Student: What surface of the target does this nanobody cover?

Tutor: The target is a DUF2299 domain-containing protein from Thermoprotei. The binder lies across several strands, their neighbouring loops and an acidic stretch of helix, a surface that also carries arginines and methionines.

Student: Here is the target sequence: MEEEYIDVHEGGREYWLQKIADHIKLRGFRYEAHGDNIRIILERGVTIDFGSEPEGLCFYSRVMLPSGDDHDEINDYISDMSIFIKIASIMPRPVSYVVDESMSDYKILNMKRCFKSFEEVINVIDRLYDHFSQEGRNTSE

And here is the starting nanobody: QVQLVESGGGLVQPGRSLRLSCAASGYTIGYYYNAWYRQAPGKQRELVASISVRGGLKYADSVKGRFTISRDNGKNTVYLQMNSLKPEDTAVYYCNVDMGLYWGQGTQVTVSS

How should I read the results?

Tutor: All structures and binding effects here are computed, not measured. Each design is compared with the baseline, the best design so far. Numbering runs sequentially along each chain, without an antibody scheme.

Student: What does Val53Pro in CDR2 do?

Tutor: Predicted affinity increases, and this becomes the baseline. Valine rests against target Arg44, while proline touches both Arg44 and Gly45. Its compact ring may steady CDR2 against that target loop. Elsewhere, binder Tyr33 gains a hydrogen bond to target Asp80, though binder Tyr37 loses contact with target Asp105.

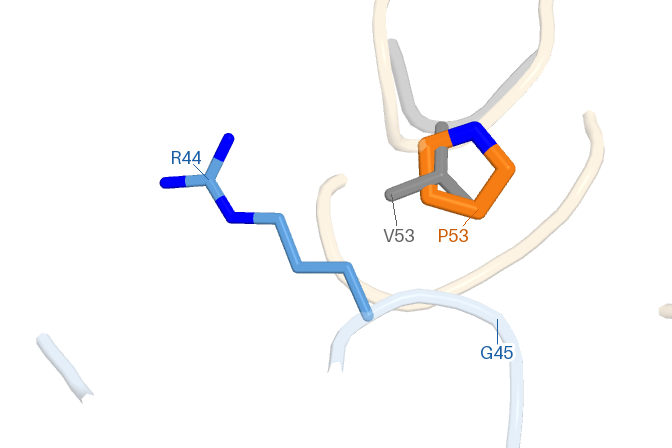
Val53Pro beside target Arg44 and Gly45, with the old side chain gray, the new one orange and target residues blue. Throughout, dashed lines are the polar contacts of just the one model drawn; the discussion ignores those that don't recur across predictions.

Student: And Gly100Val in CDR3?

Tutor: It ranks lower, so glycine stays. The glycine backbone hydrogen-bonds to target Tyr106. Valine trades that for packing against target Met103 and Ile108, and binder Met99 loses its backbone bond to target Arg62. The loop may need a backbone shape that glycine adopts more easily.

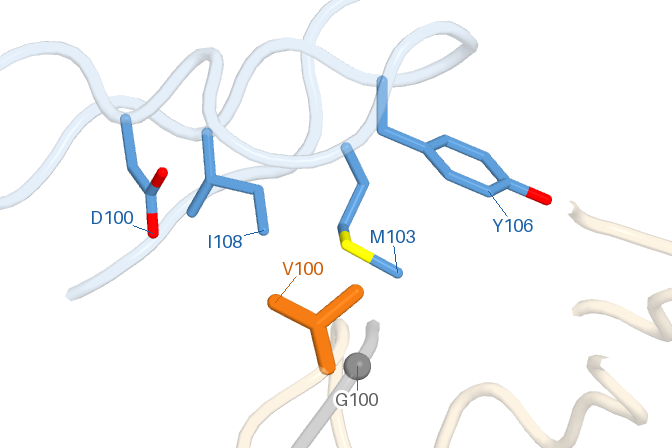
Gly100Val with target Met103, Tyr106 and Ile108.

Student: What about Tyr33Phe in CDR1, Pro53Asp in CDR2, and Asp98Asn and Leu101Val in CDR3?

Tutor: That design ranks far lower and is dropped. The binder cannot be placed reliably, so its new contacts are unknown. Binder Asp98 forms salt bridges with target Arg39 and Arg62 in the baseline, which neutral asparagine cannot do. That is one plausible cost, but the four mutations cannot be separated.

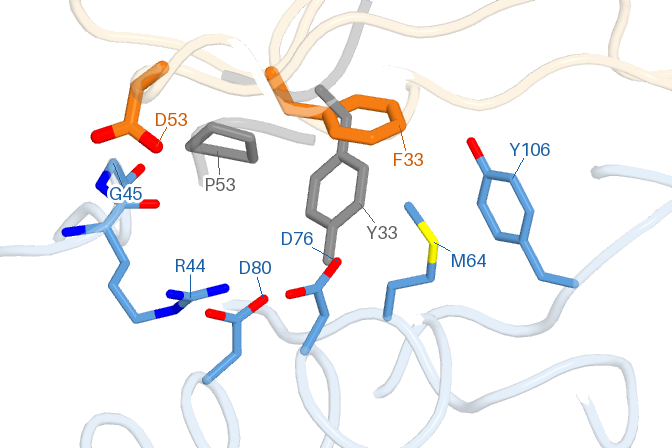
Pro53Asp and Tyr33Phe with target Arg44, Gly45, Met64 and Asp80.

Student: How does Leu101Arg in CDR3 fare?

Tutor: The modelled interaction gets stronger, and Arg101 joins Pro53 in the baseline. Leucine lies against target His34. Arginine instead runs alongside target Arg39 and Arg62 and forms a salt bridge with Asp49. Reaching that acid may offset the repulsion between neighbouring positive charges.

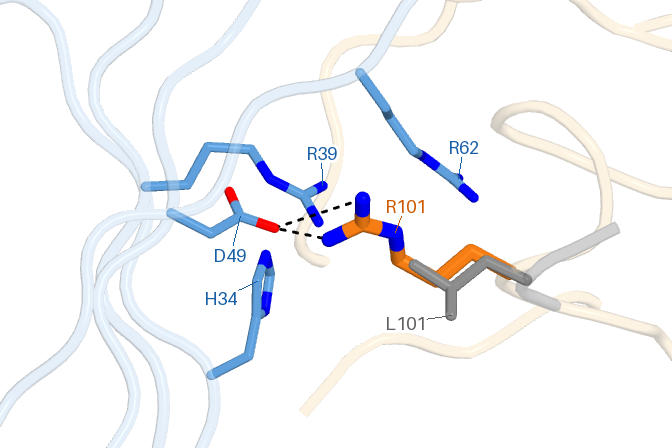
Leu101Arg with target His34, Arg39, Asp49 and Arg62.

Student: What happens with Tyr33Arg in CDR1?

Tutor: Predicted affinity is about the same, and tyrosine stays. Both side chains lean on target Met64, but arginine exchanges the hydrogen bond to target Asp80 for a salt bridge with Glu73. Binder Lys58 loses its own bridge to that glutamate, and binder Arg54 loses one to target Asp76, so gains and losses may cancel.

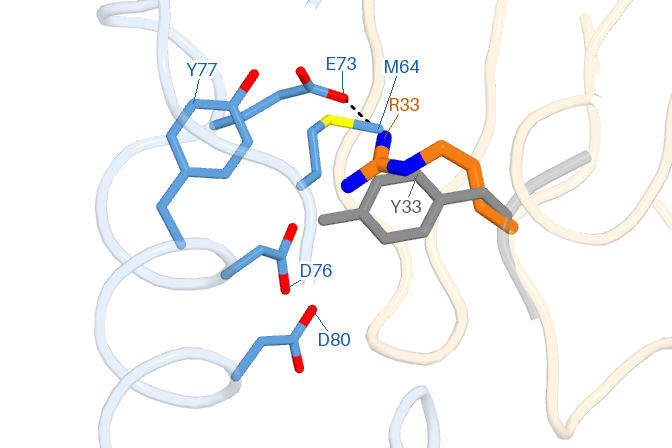
Tyr33Arg with target Met64, Glu73, Asp76 and Asp80.

Student: Suppose CDR1 takes Tyr27Val, Thr28Arg, Gly30Asp and Tyr33Ile together?

Tutor: Predicted affinity decreases, and none is kept. Binder Asp30 gains a salt bridge with target Arg44, but binder Arg28 brings a positive charge near that same arginine and gives up threonine's backbone bond to target Glu32. Isoleucine keeps the contact with target Met64 but cannot bond to Asp80, while binder position 27 only grazes the target either way. No single mutation can be blamed.

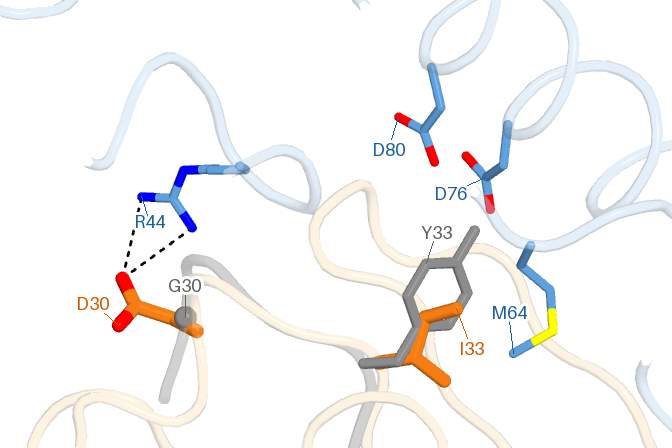
Tyr33Ile and Gly30Asp with target Arg44, Met64 and Asp80.

Student: And Gly30Leu, Tyr33Trp, Gly56Pro and Arg101Gln, spread over all three CDRs?

Tutor: The modelled interaction gets weaker, so the baseline holds. The leucine, tryptophan and proline rest on target Arg44, Met64 and Asp72 respectively, and the glutamine hydrogen-bonds to target Arg39 and Arg62. However, the salt bridge to target Asp49 and the hydrogen bond to Asp80 disappear. Those losses may outweigh the gains, though no mutation is isolated.

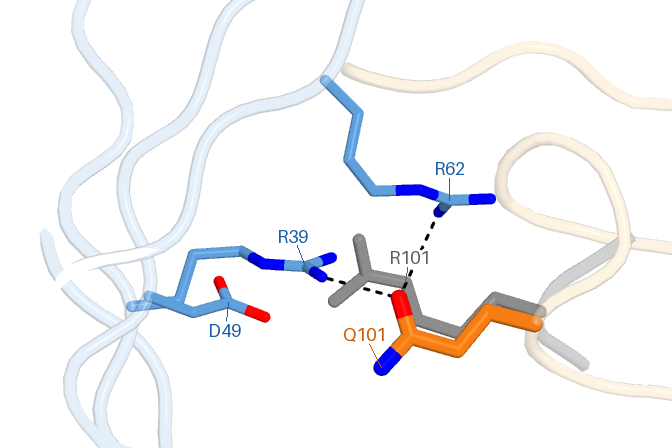
Arg101Gln with target Arg39, Asp49 and Arg62.

Student: What does Lys58Asn in CDR2 do?

Tutor: This design ranks lower, and lysine stays. Lysine hydrogen-bonds to target Ser67 and pairs with Glu73, whereas asparagine only brushes that glutamate. Both length and positive charge probably matter for reaching the acidic helix.

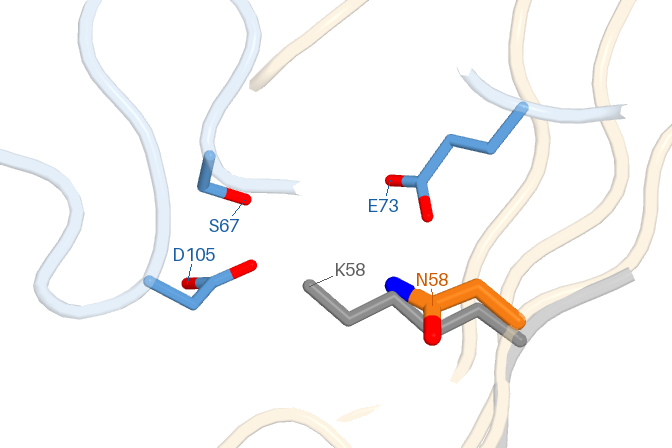
Lys58Asn with target Ser67, Glu73 and Asp105.

Student: How about Ser52Arg in the same loop?

Tutor: The ranking hardly moves, so serine remains. Its hydrogen bond to target Asp76 gives way to a salt bridge with Glu73, packing against Asp76 and Tyr77, and a hydrogen bond to Tyr77. Meanwhile, binder Tyr33 and Arg54 lose their links to target Asp80 and Asp76 respectively. Arginine seems to gain contacts at its neighbours' expense.

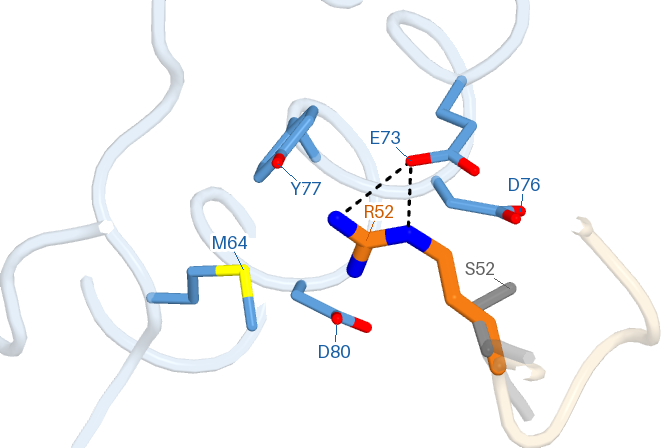
Ser52Arg with target Glu73, Asp76 and Tyr77.

Student: And Tyr31Glu in CDR1?

Tutor: Predicted affinity is essentially unchanged, and the baseline keeps tyrosine. Glutamate replaces packing against target Arg30 with a salt bridge, while retaining the contact with Ile41 and the backbone-to-backbone bond with Gly45. The aromatic ring appears replaceable here.

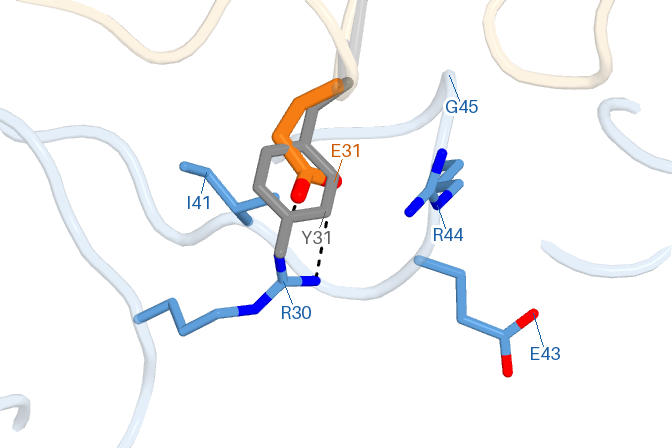
Tyr31Glu with target Arg30, Ile41 and Gly45.

Student: What if Pro53Val restores the original CDR2 residue?

Tutor: The modelled interaction weakens, so proline stays. This time valine touches target Gly45 but not Arg44, and binder Tyr33 and Arg54 lose their bonds to target Asp80 and Asp76. This agrees with the first design: branched valine seems to fit less comfortably.

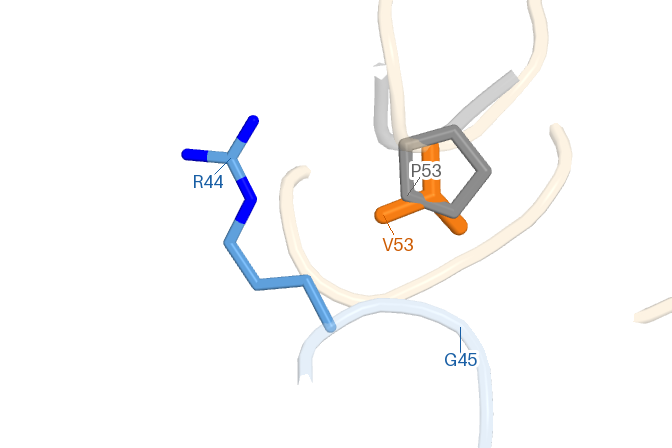
Pro53Val with target Arg44 and Gly45.

Student: What comes of Asp98His in CDR3?

Tutor: Predicted affinity decreases, and aspartate is retained. Histidine hydrogen-bonds to target Thr47 and still contacts Arg62, but the salt bridges to Arg39 and Arg62 are gone. Binder Met99 also comes away from target Tyr106. The arginine pair probably favors a negative partner at this position.

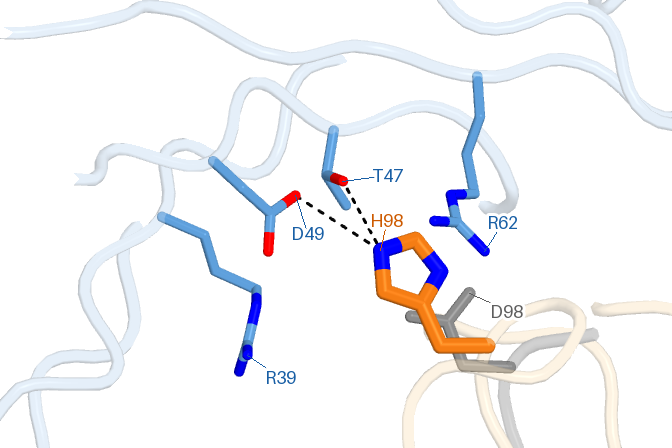
Asp98His with target Arg39, Thr47 and Arg62.

Student: And Pro53Leu in CDR2?

Tutor: It ranks far lower and is set aside. Leucine touches target Gly45 but loses Arg44. The backbone bond between binder Tyr31 and target Gly45 also goes, as does the bond from binder Tyr33 to target Asp80. The larger side chain may push neighbouring CDR1 out of position.

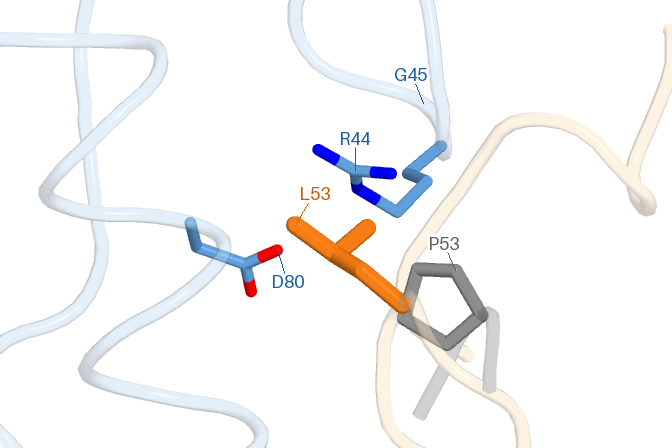
Pro53Leu with target Arg44, Gly45 and Asp80.

Student: What about Ile29Leu and Tyr33Phe in CDR1, Pro53Ala in CDR2, and Tyr102Asn in CDR3?

Tutor: Predicted affinity increases, and all four enter the baseline. Phenylalanine lacks the hydroxyl that bonds to target Asp80, but sits against Tyr106 as well as Met64. Alanine keeps the contact with target Arg44, consistent with a preference for compact residues. Binder position 29 makes no lasting contact before or after, and position 102 loses only glancing ones. Elsewhere, binder Thr28 and Asn96 gain hydrogen bonds to target Glu32 and Tyr106, while some other bonds are lost. The contacts do not reveal which mutation is responsible.

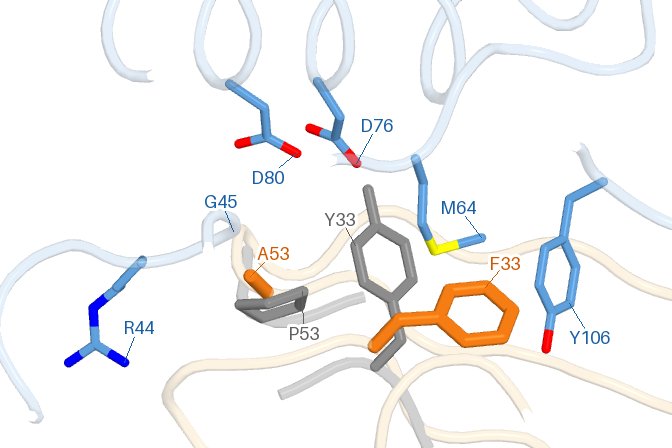
Tyr33Phe and Pro53Ala with target Arg44, Met64, Asp80 and Tyr106.

Student: How does Thr28Lys in CDR1 fare?

Tutor: The modelled interaction gets much weaker, so threonine stays. Threonine holds target Glu32 through both backbone and side-chain hydrogen bonds. Lysine scarcely touches it despite their opposite charges, and binder Asp98 loses its salt bridge to target Arg62. Close hydrogen-bond geometry appears to matter more here than charge.

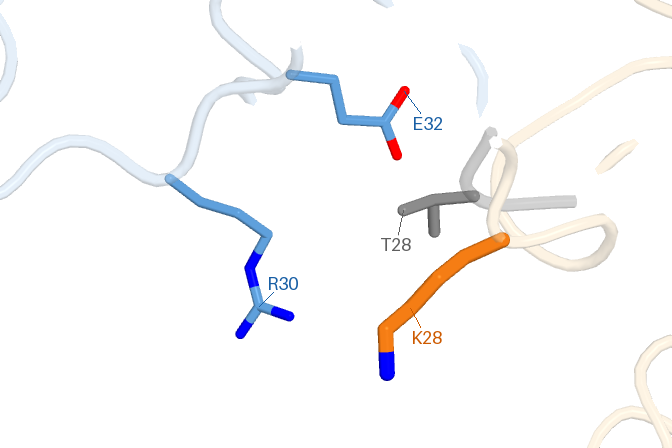
Thr28Lys with target Arg30 and Glu32.

Student: And Ser52Thr in CDR2?

Tutor: It ranks about level with the baseline, which keeps serine. Either hydroxyl bonds to target Asp76. Threonine adds packing there and binder Gly56 gains a backbone bond to the same aspartate, while binder Val2 loses touch with target His34. The site seems to accept both residues.

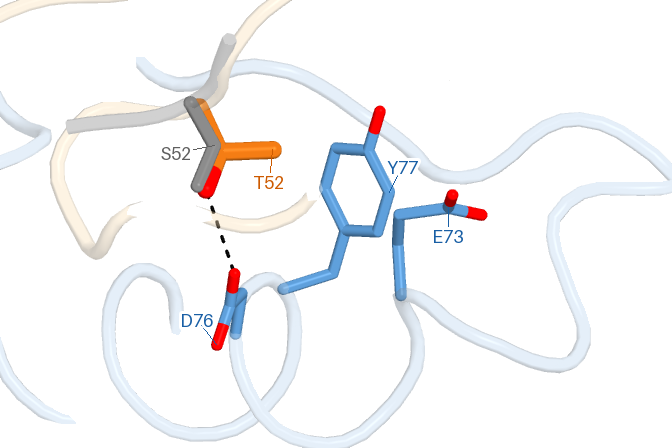
Ser52Thr with target Glu73, Asp76 and Tyr77.

Student: Which design is best overall?

Tutor: The one carrying Ile29Leu, Tyr33Phe, Val53Ala, Leu101Arg and Tyr102Asn relative to the start. It ranks far higher than the starting nanobody, and its interface is predicted with confidence.

Its sequence is: QVQLVESGGGLVQPGRSLRLSCAASGYTLGYYFNAWYRQAPGKQRELVASISARGGLKYADSVKGRFTISRDNGKNTVYLQMNSLKPEDTAVYYCNVDMGRNWGQGTQVTVSS

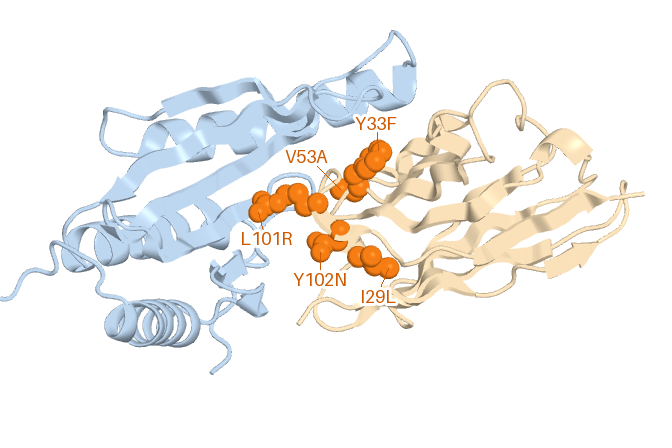
The whole final complex, with the target pale blue, the binder pale orange and side chains that differ from the start as orange spheres.

Student: So what does this target want from a binder?

Tutor: In CDR1, the predictions favor Thr28 hydrogen-bonding to target Glu32, and a side chain at position 33 that covers target Met64. Phenylalanine does that in the best design, though it is never tested alone.

In CDR2, they favor a compact residue at position 53 against target Arg44: proline, or alanine with its accompanying mutations. Binder Arg54 and Lys58 supply long, positive side chains for target Asp80 and Glu73.

In CDR3, they favor acidic Asp98 facing target Arg39 and Arg62, and Gly100 with its backbone bonded to target Tyr106. Between them, binder Met99 provides hydrophobic packing. Arginine outranks leucine at binder position 101, although its bridge to target Asp49 is not seen in the final interface.

Binder positions 31 and 52 tolerate the replacements tried. The predictions argue against lysine at 28, valine or especially leucine at 53, valine at 100, and removing the charge at 58 or 98. Be wary, too, of new contacts that come at the cost of existing hydrogen bonds and salt bridges.